# Antibody edits against a DUF488 domain-containing protein

A tryptophan in a helix formed the hub of this site on a DUF488 domain-containing protein, with several heavy-chain loops of the starting antibody Fv gathered around it.

Target sequence: MADADEHETAEVDESGDVVGDEGADGDTGTLTDTYVAAIQHELVDLPPETTRVGVVRQPTRWFHGAVDENRPELGPPTDLLESFRQREEDMKMRGLCEEGAHNAAWDEVEFEEAYREHLEESADAQAALEDLESRLAEGESLALVCYENTEKKRCHRTVLREVLSERSP

Starting Fv: VH: EVQLVESGGGLVKPGGSLKLSCTASGFTFSHYNMSWVRQTPEKRLEWVAFIFNNGSKTYYPDTVKGRFTISRDNAENTLYLQMSSLKSEDTAIYYCARIPFYDSDYWGLGTTLTVSS VL: DIQMTQSPSSLSASLGGRVTITCKASQDVFYNVAWYQHKPGKGPRLLIHYASSLQPGIPSRFSGSGSGRDYSFSISNLEPEDVATYYCLQYGDQFSFGAGTKLELK

Modelled complex:
């Protein structure tokens, strides 16, 4: 029988578990992601009361005005970013377009794999992940924010969202 | 259409004060950080002030810190630059600018301040 | 304050040619470099942000590159409309412009 009380249920099998709300209950917060320009040009409607969490290692001063907080430990390590940018520049010099060069460099340096390793091995990153998981479990809605429009370019923000989702029920 | 219109420039003696205004239209002003940038007679561009979209923080280079104050009124879509203790080195064209870097930037046409002894 | 040393201060090149302008920052700016075109009587025009990202509507003959403290900007296939002064800007920690490069056609 479906549980009558959502607060007590529902350690669930596969009966159509809902993205962003599952779990034991109380309302789990919603996890989403976006980029700074989408917020400023109203291209995205964030859930009400959403905390904007920047995930940029080297934020500019103006980035801080677009988010409620920034967790630099959840940004890519500097050496990974440098390797990626070098390959991206090489590919642009060979004639690839902006998005093509970005995504090819991402694949060539194995960016996703290296970024996941950073998240697993960094104590500061692990502490930040635990903090965000806790806040989601207590009902806070979060939006992960960086610069890249992920419709066109791969970004660590997508990987981080996956990692947080994997760590939640 | 995005527009930034500066006003309030003029001729001021050294030691004087002047307040510049910039009226914004064609975009949601309260979403954007804003800057004042000046072009000197030697054609150098110099940043002089920056303010967050909500007005919570402001930043200045050492050359104007303590003499210039940037502020904004989001209800009136207006950016301000209060300048005091003006020096001849402050003579310039002053631009109001929206410079997001992840999207299109916009600059006004500028207003001229002349500080003459 | 971060200083941006831009060179050359002026240059002259032929139609259809290529020019390169450089900026060196006094410390690492982590790709937070923009390139501007400025013509008399108009506001500056952003061409490139984040060292190498071309603004929408800007022709692909404009390009930027660099890392750390060293950044470059190039124009290929020069056209008469490219006559202007060009500036680099770092925006990682506050803002600092280079001194500018005046481009003329021969």
């Amino acid at each position: 029988m479906a549980d009558a009380d959502e607060h007590e249920t529902a350690e669930v099998d596969e009966s159509g578990d809902v993205v962003g709300d599952e779990g034991a209950d109380g309302d789990t917060g919603t996890l989403t992601d976006t980029y700074v320009a989408a917020i400023q040009h109203e291209l995205v409607d964030l859930p009400p009361e959403t905390t904007r969490v920047g995930v940029v290692r080297q934020p500019t001063r103006w980035f801080h005005g677009a988010v409620d907080e920034n967790r630099p430990e959840l940004g890519p390590p500097t050496d990974l970013l440098e390797s990626f940018r070098q390959r991206e520049e090489d590919m642009k010099m060979r004639g690839l377009c902006e998005e093509g060069a970005h995504n090819a460099a991402w694949d060539e340096v194995e960016f996703e794999e290296a970024y996941r390793e950073h998240l697993e091995e960094s104590a500061d990153a692990q502490a930040a992940l635990e903090d965000l998981e806790s806040r989601l479990a207590e009902g806070e809605s979060l939006a992960l924010v960086c610069y890249e429009n992920t419709e066109k370019k791969r970004c660590h923000r997508t990987v981080l969202r996956e990692v947080l989702s994997e760590r939640s029920p | 259409e995005v527009q930034l219109v500066e006003s309030g420039g003029g001729l001021v003696k050294p030691g004087g004060s002047l307040k510049l205004s910039c009226t914004a239209s064609g975009f949601t002003f309260s979403h954007y950080n804003m800057s004042w940038v000046r072009q000197t007679p030697e054609k150098r561009l110099e940043w002089v002030a920056f303010i967050f979209n909500n007005g919570s923080k402001t930043y200045y280079p050492d050359t104007v810190k303590g003499r210039f104050t940037i502020s904004r009124d989001n209800a009136e879509n207006t950016l301000y630059l209060q300048m005091s203790s003006l020096k001849s080195e402050d003579t310039a064209i002053y631009y109001c600018a929206r410079i997001p870097f992840y999207d299109s930037d916009y600059w006004g046409l500028g207003t001229t301040l002349t500080v003459s002894s | 304050d971060i200083q941006m040393t831009q060179s050359p201060s002026s240059l002259s090149a032929s139609l259809g040619g290529r020019v390169t302008i450089t900026c060196k920052a006094s410390q690492d700016v982590f790709y937070n470099v923009a390139w501007y075109q400025h013509k008399p009587g108009k506001g500056p025009r952003l061409l490139i942000h984040y060292a190498s990202s071309l603004q929408p509507g800007i022709p692909s003959r404009f390009s930027g590159s660099g890392s750390g403290r060293d950044y470059s900007f190039s124009i290929s296939n020069l056209e008469p409309e490219d006559v202007a002064t060009y500036y680099c800007l770092q925006y990682g920690d506050q803002f600092s412009f280079g001194a500018g490069t005046k481009l003329e056609l021969k």

All structures and outcomes here were computed from models of the binding interface, not measured. Antibody residues carry a VH or VL label and are numbered sequentially along each chain; unlabelled residues belong to the target.

That tryptophan, Trp62, initially lay against VH Asn33, VH Phe50, VH Phe101 and VH Tyr102, while neighbouring Arg61 formed a salt bridge with VL Asp93. VH also reached Gln40, His41 and Glu42, and VL met a charged helical surface around Arg85.

## VL Q94S

Predicted affinity was higher with VL Q94S. In CDR-L3, the glutamine had only grazed Arg61, and the serine only grazed Trp62. Nearby, however, the backbone of VL Tyr91 gained a hydrogen bond to Trp62, and those of VL Gly92 and VL Asp93 bonded to Arg61, although some VH packing was lost. The smaller side chain may have let the loop settle closer. This mutant became the parent.

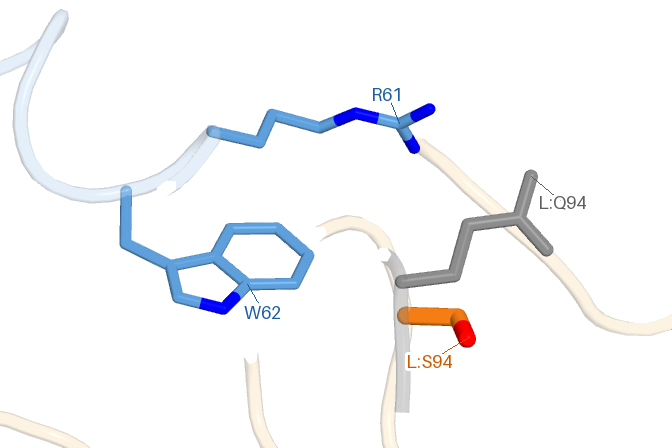
VL Q94S beside Arg61 and Trp62, with the old side chain gray, the new one orange and target residues blue. In every panel, a dashed line is a polar contact in that particular model; the text counts only contacts that most of the models share.

## VH F50I, VL F30W and VL S53P

Combining VH F50I, VL F30W and VL S53P gave a mutant that scored far below the parent. VH Phe50 had rested on Trp62 and VL Phe30 on Gln58, while VL Ser53 made only glancing contacts. The mutant could not be placed reliably on the target, so its contacts offered no explanation.

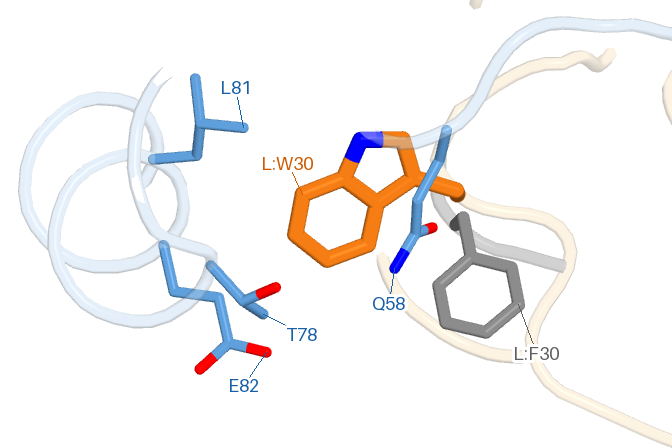
VL F30W with Gln58, Thr78, Leu81 and Glu82.

## VL F30N and VL S53G

With VL F30N and VL S53G, predicted binding was much weaker. Again, no dependable binding arrangement emerged. Removing the ring against Gln58 or loosening CDR-L2 with glycine might have been responsible, but the edits were not separated.

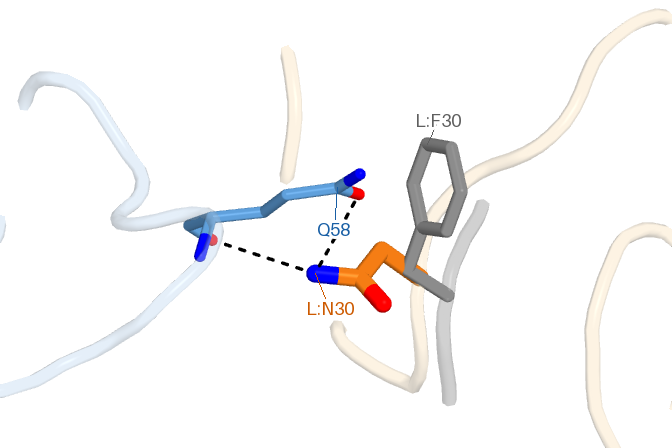
VL F30N next to Gln58.

## VH N33Q, VL G92L and VL S94A

The mutant carrying VH N33Q, VL G92L and VL S94A came out ahead in the prediction. VH Asn33 had only brushed Trp62 in the parent, whereas glutamine, a methylene longer, packed against it and hydrogen-bonded to its backbone. VL Leu92 kept the backbone bond with Arg61 but lost that to Trp62, and VL Ala94 remained peripheral. The glutamine's reach was a plausible cause, though no mutant isolated it. All three edits were carried forward.

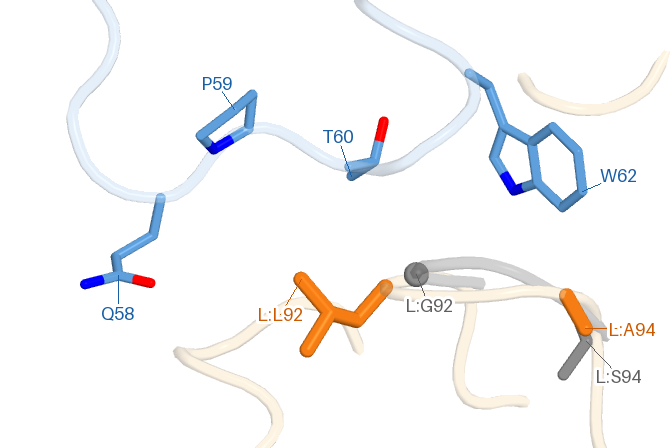
VL G92L and VL S94A with Gln58, Pro59, Thr60 and Trp62.

## VL F95K

VL F95K was predicted to bind far worse. Lysine still lay against Trp62, as phenylalanine had, but the pose shifted, breaking the hydrogen bonds from VH Tyr32 to His41 and from VH Gln33 to the Trp62 backbone. A flexible, charged chain probably supported the indole less well than a flat, nonpolar ring.

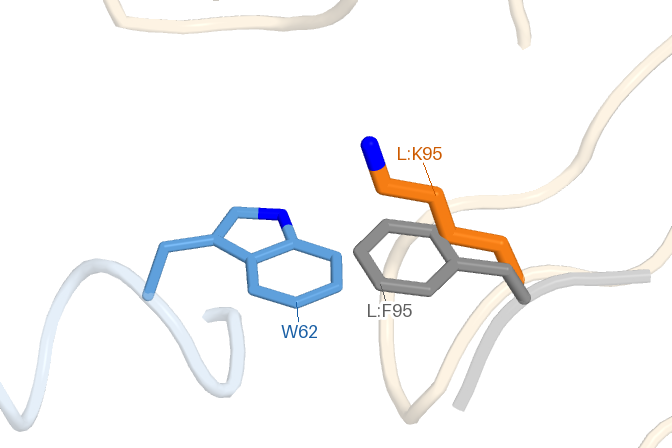
VL F95K beside Trp62.

## VH P100L and VH Y102K

Predicted affinity was much lower after VH P100L and VH Y102K. In CDR-H3, leucine gave up the proline's packing on Trp62. The tyrosine had fitted against Val36, Gln40 and Tyr147 while hydrogen-bonding to the Trp62 backbone; lysine instead formed a salt bridge with Glu148, close to the like charge of Lys153. The ion pair apparently could not repay the lost contacts.

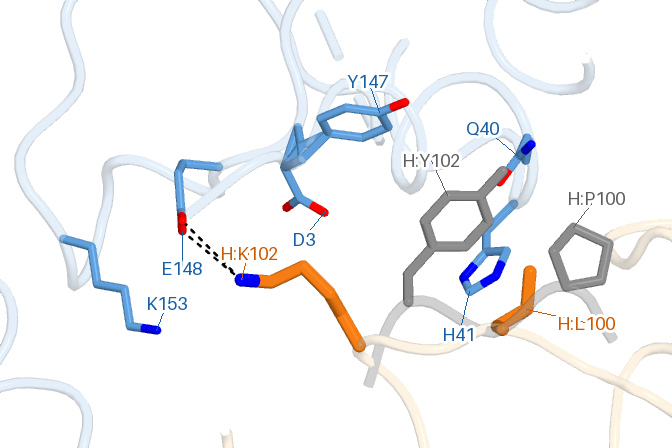
VH Y102K and VH P100L near Gln40, His41, Tyr147, Glu148 and Lys153, with the parent overlaid on the new pose.

## VH Y102E, VH D103S and VL F30L

Together, VH Y102E, VH D103S and VL F30L scored below the parent. Glutamate touched Val36 and Ala37 but lacked the tyrosine's hydrogen bond to Trp62. Serine lost the aspartate's packing on Ala37 and its bond to His41. Because leucine preserved contact with Gln58, the VH edits seemed the likelier cause.

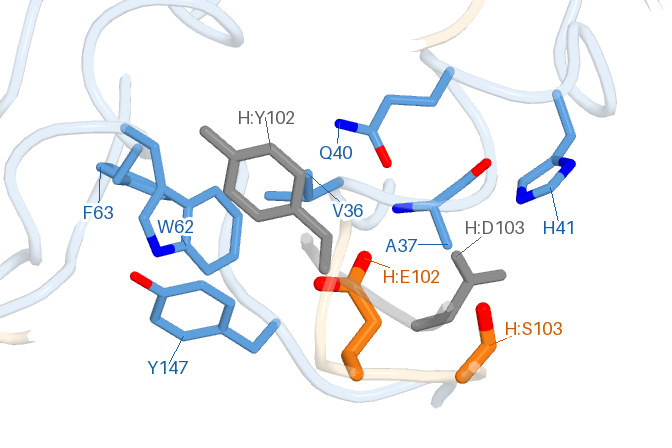
VH Y102E and VH D103S among Val36, Ala37, Gln40, His41, Trp62 and Tyr147.

## VL Y91R

VL Y91R came out behind in the prediction. The tyrosine had packed against Thr60 and bonded through its backbone to Trp62, whereas arginine scarcely reached either. VL Ser53 also lost its hydrogen bond to Glu98. The ring's broad face probably suited Thr60 better than a mobile, charged chain.

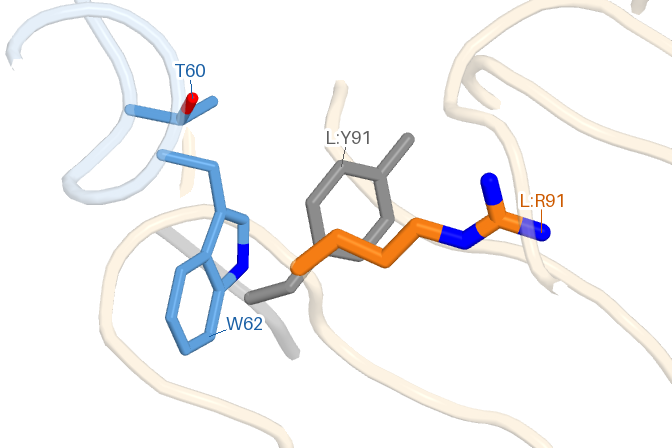
VL Y91R with Thr60 and Trp62.

## VH Y32K

Predicted binding was weaker with VH Y32K. Lysine retained the packing on Gln40 and His41 and the hydrogen bond to the Gln40 backbone, but lost the tyrosine's bond to His41. That narrow difference suggested the histidine bond mattered, although the added charge might also have contributed.

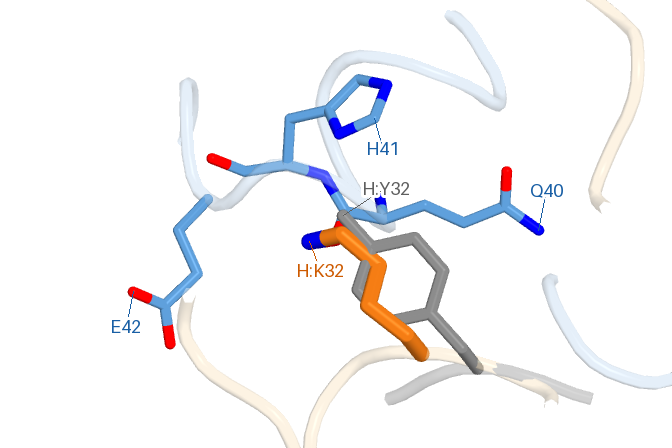
VH Y32K alongside Gln40, His41 and Glu42.

## VH N53L, VH Y102Q and VL Y50H

The mutant with VH N53L, VH Y102Q and VL Y50H was predicted to bind worse. Leucine lost only a faint contact with Gly65. Glutamine packed on Tyr147 and bonded to its backbone, abandoning Val36, Gln40 and Trp62. Histidine hydrogen-bonded to Arg85 without the tyrosine's packing, and VL Ser52 lost its own bond to that arginine. Polar contacts seemed poor compensation for the larger aromatic surfaces.

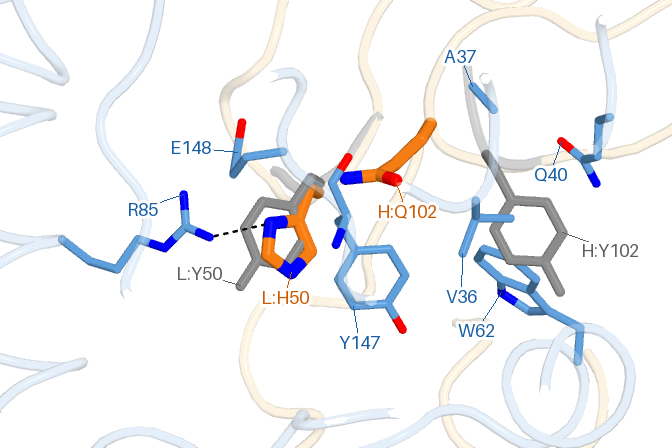
VH Y102Q and VL Y50H with Val36, Gln40, Trp62, Arg85 and Tyr147.

## VH P100A, VL S52D and VL L92Y

VH P100A, VL S52D and VL L92Y left the mutant far behind in the prediction. Several contacts looked attractive: aspartate turned the serine's hydrogen bonds with Arg85 and Lys92 into salt bridges, and tyrosine added packing on Thr60. However, the aspartate also approached negatively charged Glu88, alanine lost the proline's contact with Trp62, and hydrogen bonds to His41 and Glu89 disappeared elsewhere. These costs presumably outweighed the gains.

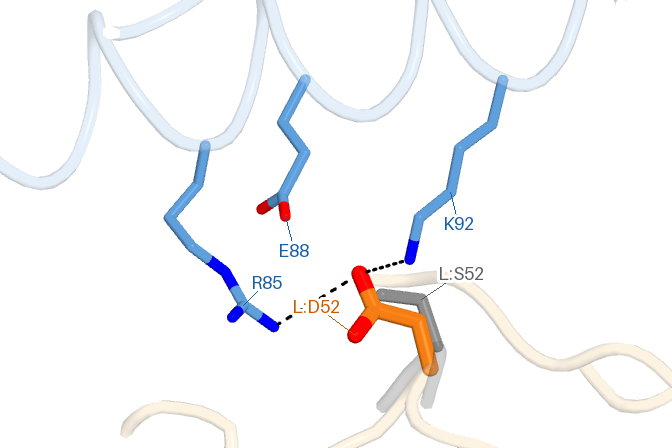
VL S52D among Arg85, Glu88 and Lys92.

## VH T28A, VH Y102P and VL N32G

Predicted affinity was lower for VH T28A, VH Y102P and VL N32G. Alanine removed the threonine's hydrogen bond to Glu42, proline reduced the tyrosine's broad contacts to packing on Trp62, and glycine lost light contacts with Gln58 and Thr60. VH Asp103 also stopped bonding to His41. The cost could not be assigned to one edit.

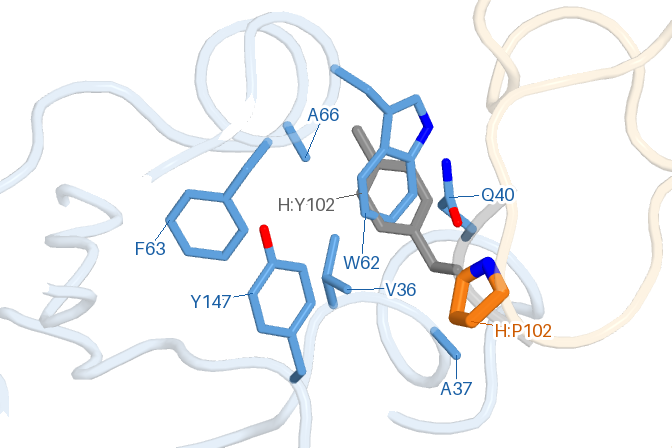
VH Y102P with Val36, Gln40, Trp62, Phe63 and Tyr147.

## VH H31V, VH Y32Q and VL S52Y

The combination of VH H31V, VH Y32Q and VL S52Y scored far below the parent. Valine lay against Gln40 where histidine had met Glu42. Glutamine kept only the bond to the Gln40 backbone, losing the His41 bond as lysine had. VL Tyr52 exchanged the serine's bonds to Arg85 and Lys92 for contacts with Glu89. Its bulk may have disturbed its neighbours, since the backbone bonds from VL Tyr50 to Arg85 and VL Gly66 to Glu89 also vanished.

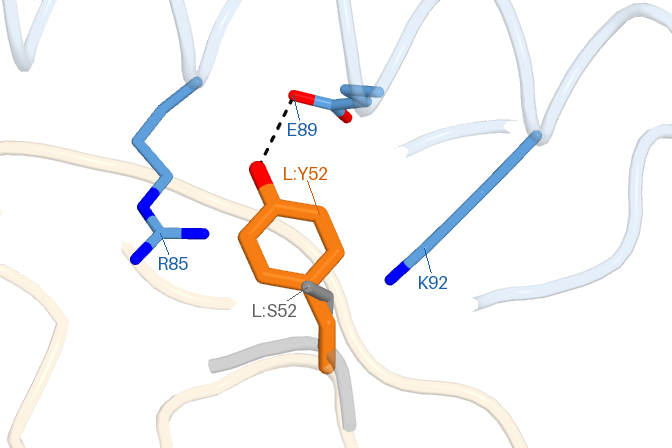
VL S52Y near Arg85, Glu89 and Lys92.

## VH T28R and VL Y31W

Predicted binding was stronger with VH T28R and VL Y31W. Arginine replaced the threonine's hydrogen bond to Glu42 with a salt bridge and packing. On the other flank, tryptophan kept the tyrosine's contact with Arg85 and extended across Leu81 and Glu82. Either charge pairing or the larger ring could have helped, and both edits passed into the new parent.

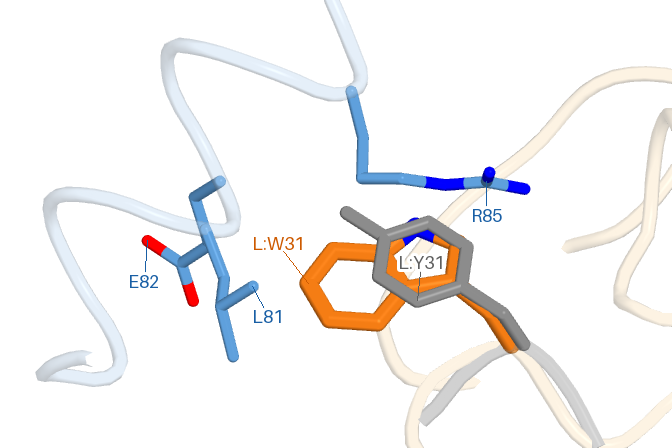
VL Y31W with Leu81, Glu82 and Arg85.

## VL Y50W

VL Y50W scored about level with the parent. Tryptophan reproduced the tyrosine's packing and backbone hydrogen bond at Arg85, suggesting that either ring sufficed. Contacts gained elsewhere with Gln40 and Trp62 brought no clear benefit, and tyrosine was retained.

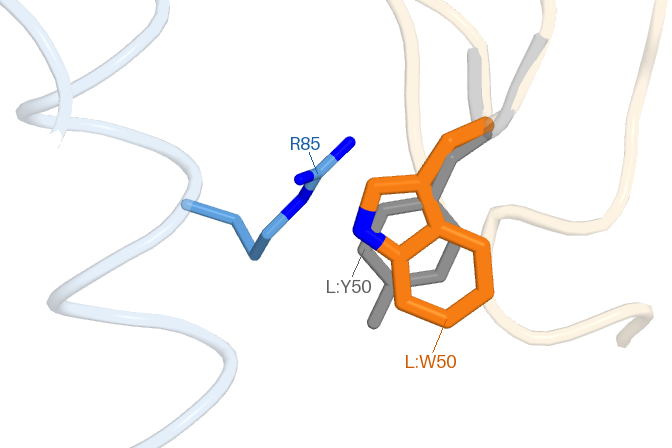
VL Y50W beside Arg85.

## VH F50E and VL Y91H

The pair VH F50E and VL Y91H was predicted to bind worse. Glutamate traded aromatic packing on Trp62 for a salt bridge with Arg61. Histidine packed and hydrogen-bonded with Trp62 but left Thr60, as arginine had at this position. VH Tyr102 also lost its hold on Gln40 and the Trp62 backbone, so the new polar contacts may have come at the expense of the central fit.

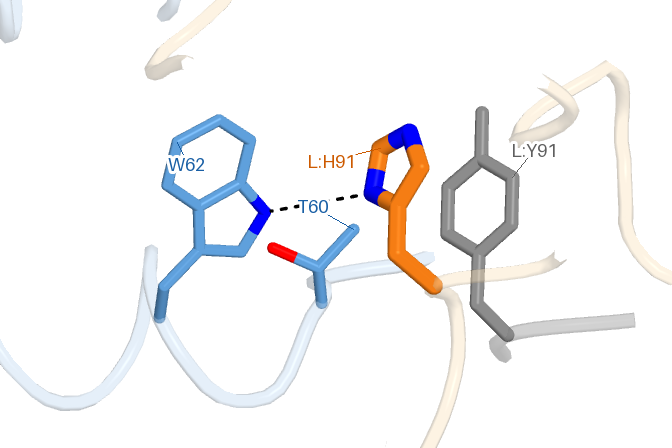
VL Y91H with Thr60 and Trp62.

## VH P100M

Predicted affinity was lower with VH P100M. Methionine lost the proline's packing on Trp62 and merely skimmed His41. The pose shifted, costing VH Arg28 its salt bridge and VH Tyr102 its bond to Trp62. Leucine and alanine had lost the same packing, so proline probably both met the tryptophan and shaped CDR-H3.

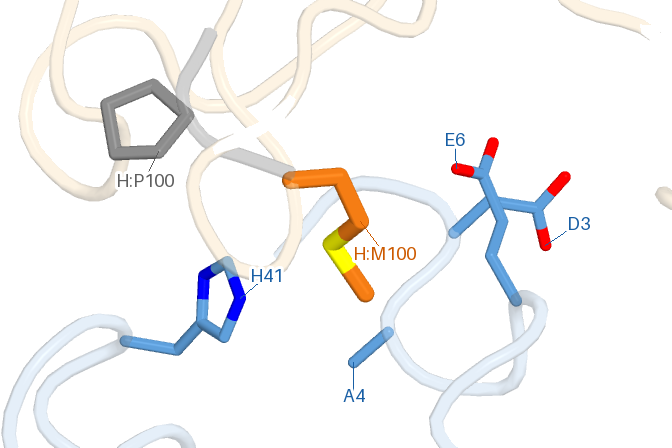
VH P100M near Asp3, Ala4, Glu6 and His41, with the parent overlaid on the new pose.

## The resulting design

The best design combined VH T28R and N33Q with VL Y31W, G92L and Q94A, the last reached by way of serine. It was predicted to bind far better than the start, with a confidently modelled interface.

Final Fv: VH: EVQLVESGGGLVKPGGSLKLSCTASGFRFSHYQMSWVRQTPEKRLEWVAFIFNNGSKTYYPDTVKGRFTISRDNAENTLYLQMSSLKSEDTAIYYCARIPFYDSDYWGLGTTLTVSS VL: DIQMTQSPSSLSASLGGRVTITCKASQDVFWNVAWYQHKPGKGPRLLIHYASSLQPGIPSRFSGSGSGRDYSFSISNLEPEDVATYYCLQYLDAFSFGAGTKLELK

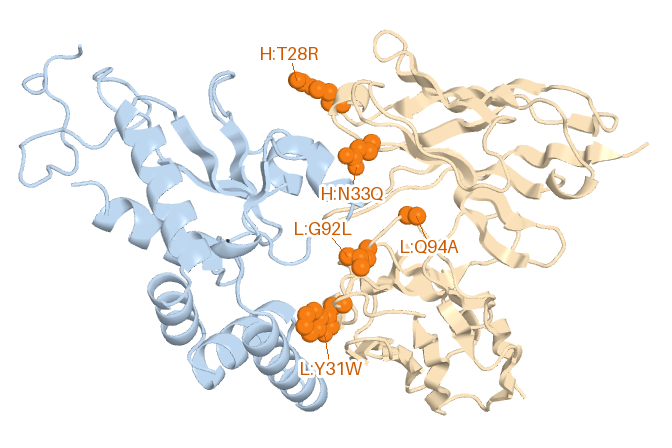
The final complex, with the target pale blue, the binder pale orange and side chains differing from the start as orange spheres.

## What the predictions favored

Around Trp62, the predictions favored uncharged rings: VH Pro100 and VL Phe95 against the tryptophan, and VL Tyr91 on Thr60, each supported by a single-edit mutant. VH Tyr102 and VH Phe50 also appeared important, though they were replaced only alongside other edits. VH Gln33 bonded to the Trp62 backbone, while CDR-L3, with a small residue at VL position 94, held Arg61.

On the flanks, the favored design paired VH Tyr32 and VH Asp103 with His41, and VH Arg28 with Glu42. It offered Arg85 large aromatics at VL positions 31 and 50 and a small hydrogen-bonding serine at VL position 52.

The predictions argued against placing charged side chains at the central ring positions or replacing the CDR-H3 proline. New salt bridges accompanied weaker predicted binding when they displaced aromatic packing or sat beside a like charge, so the favored approach was to preserve the packing around Trp62 and extend existing contacts at the edges.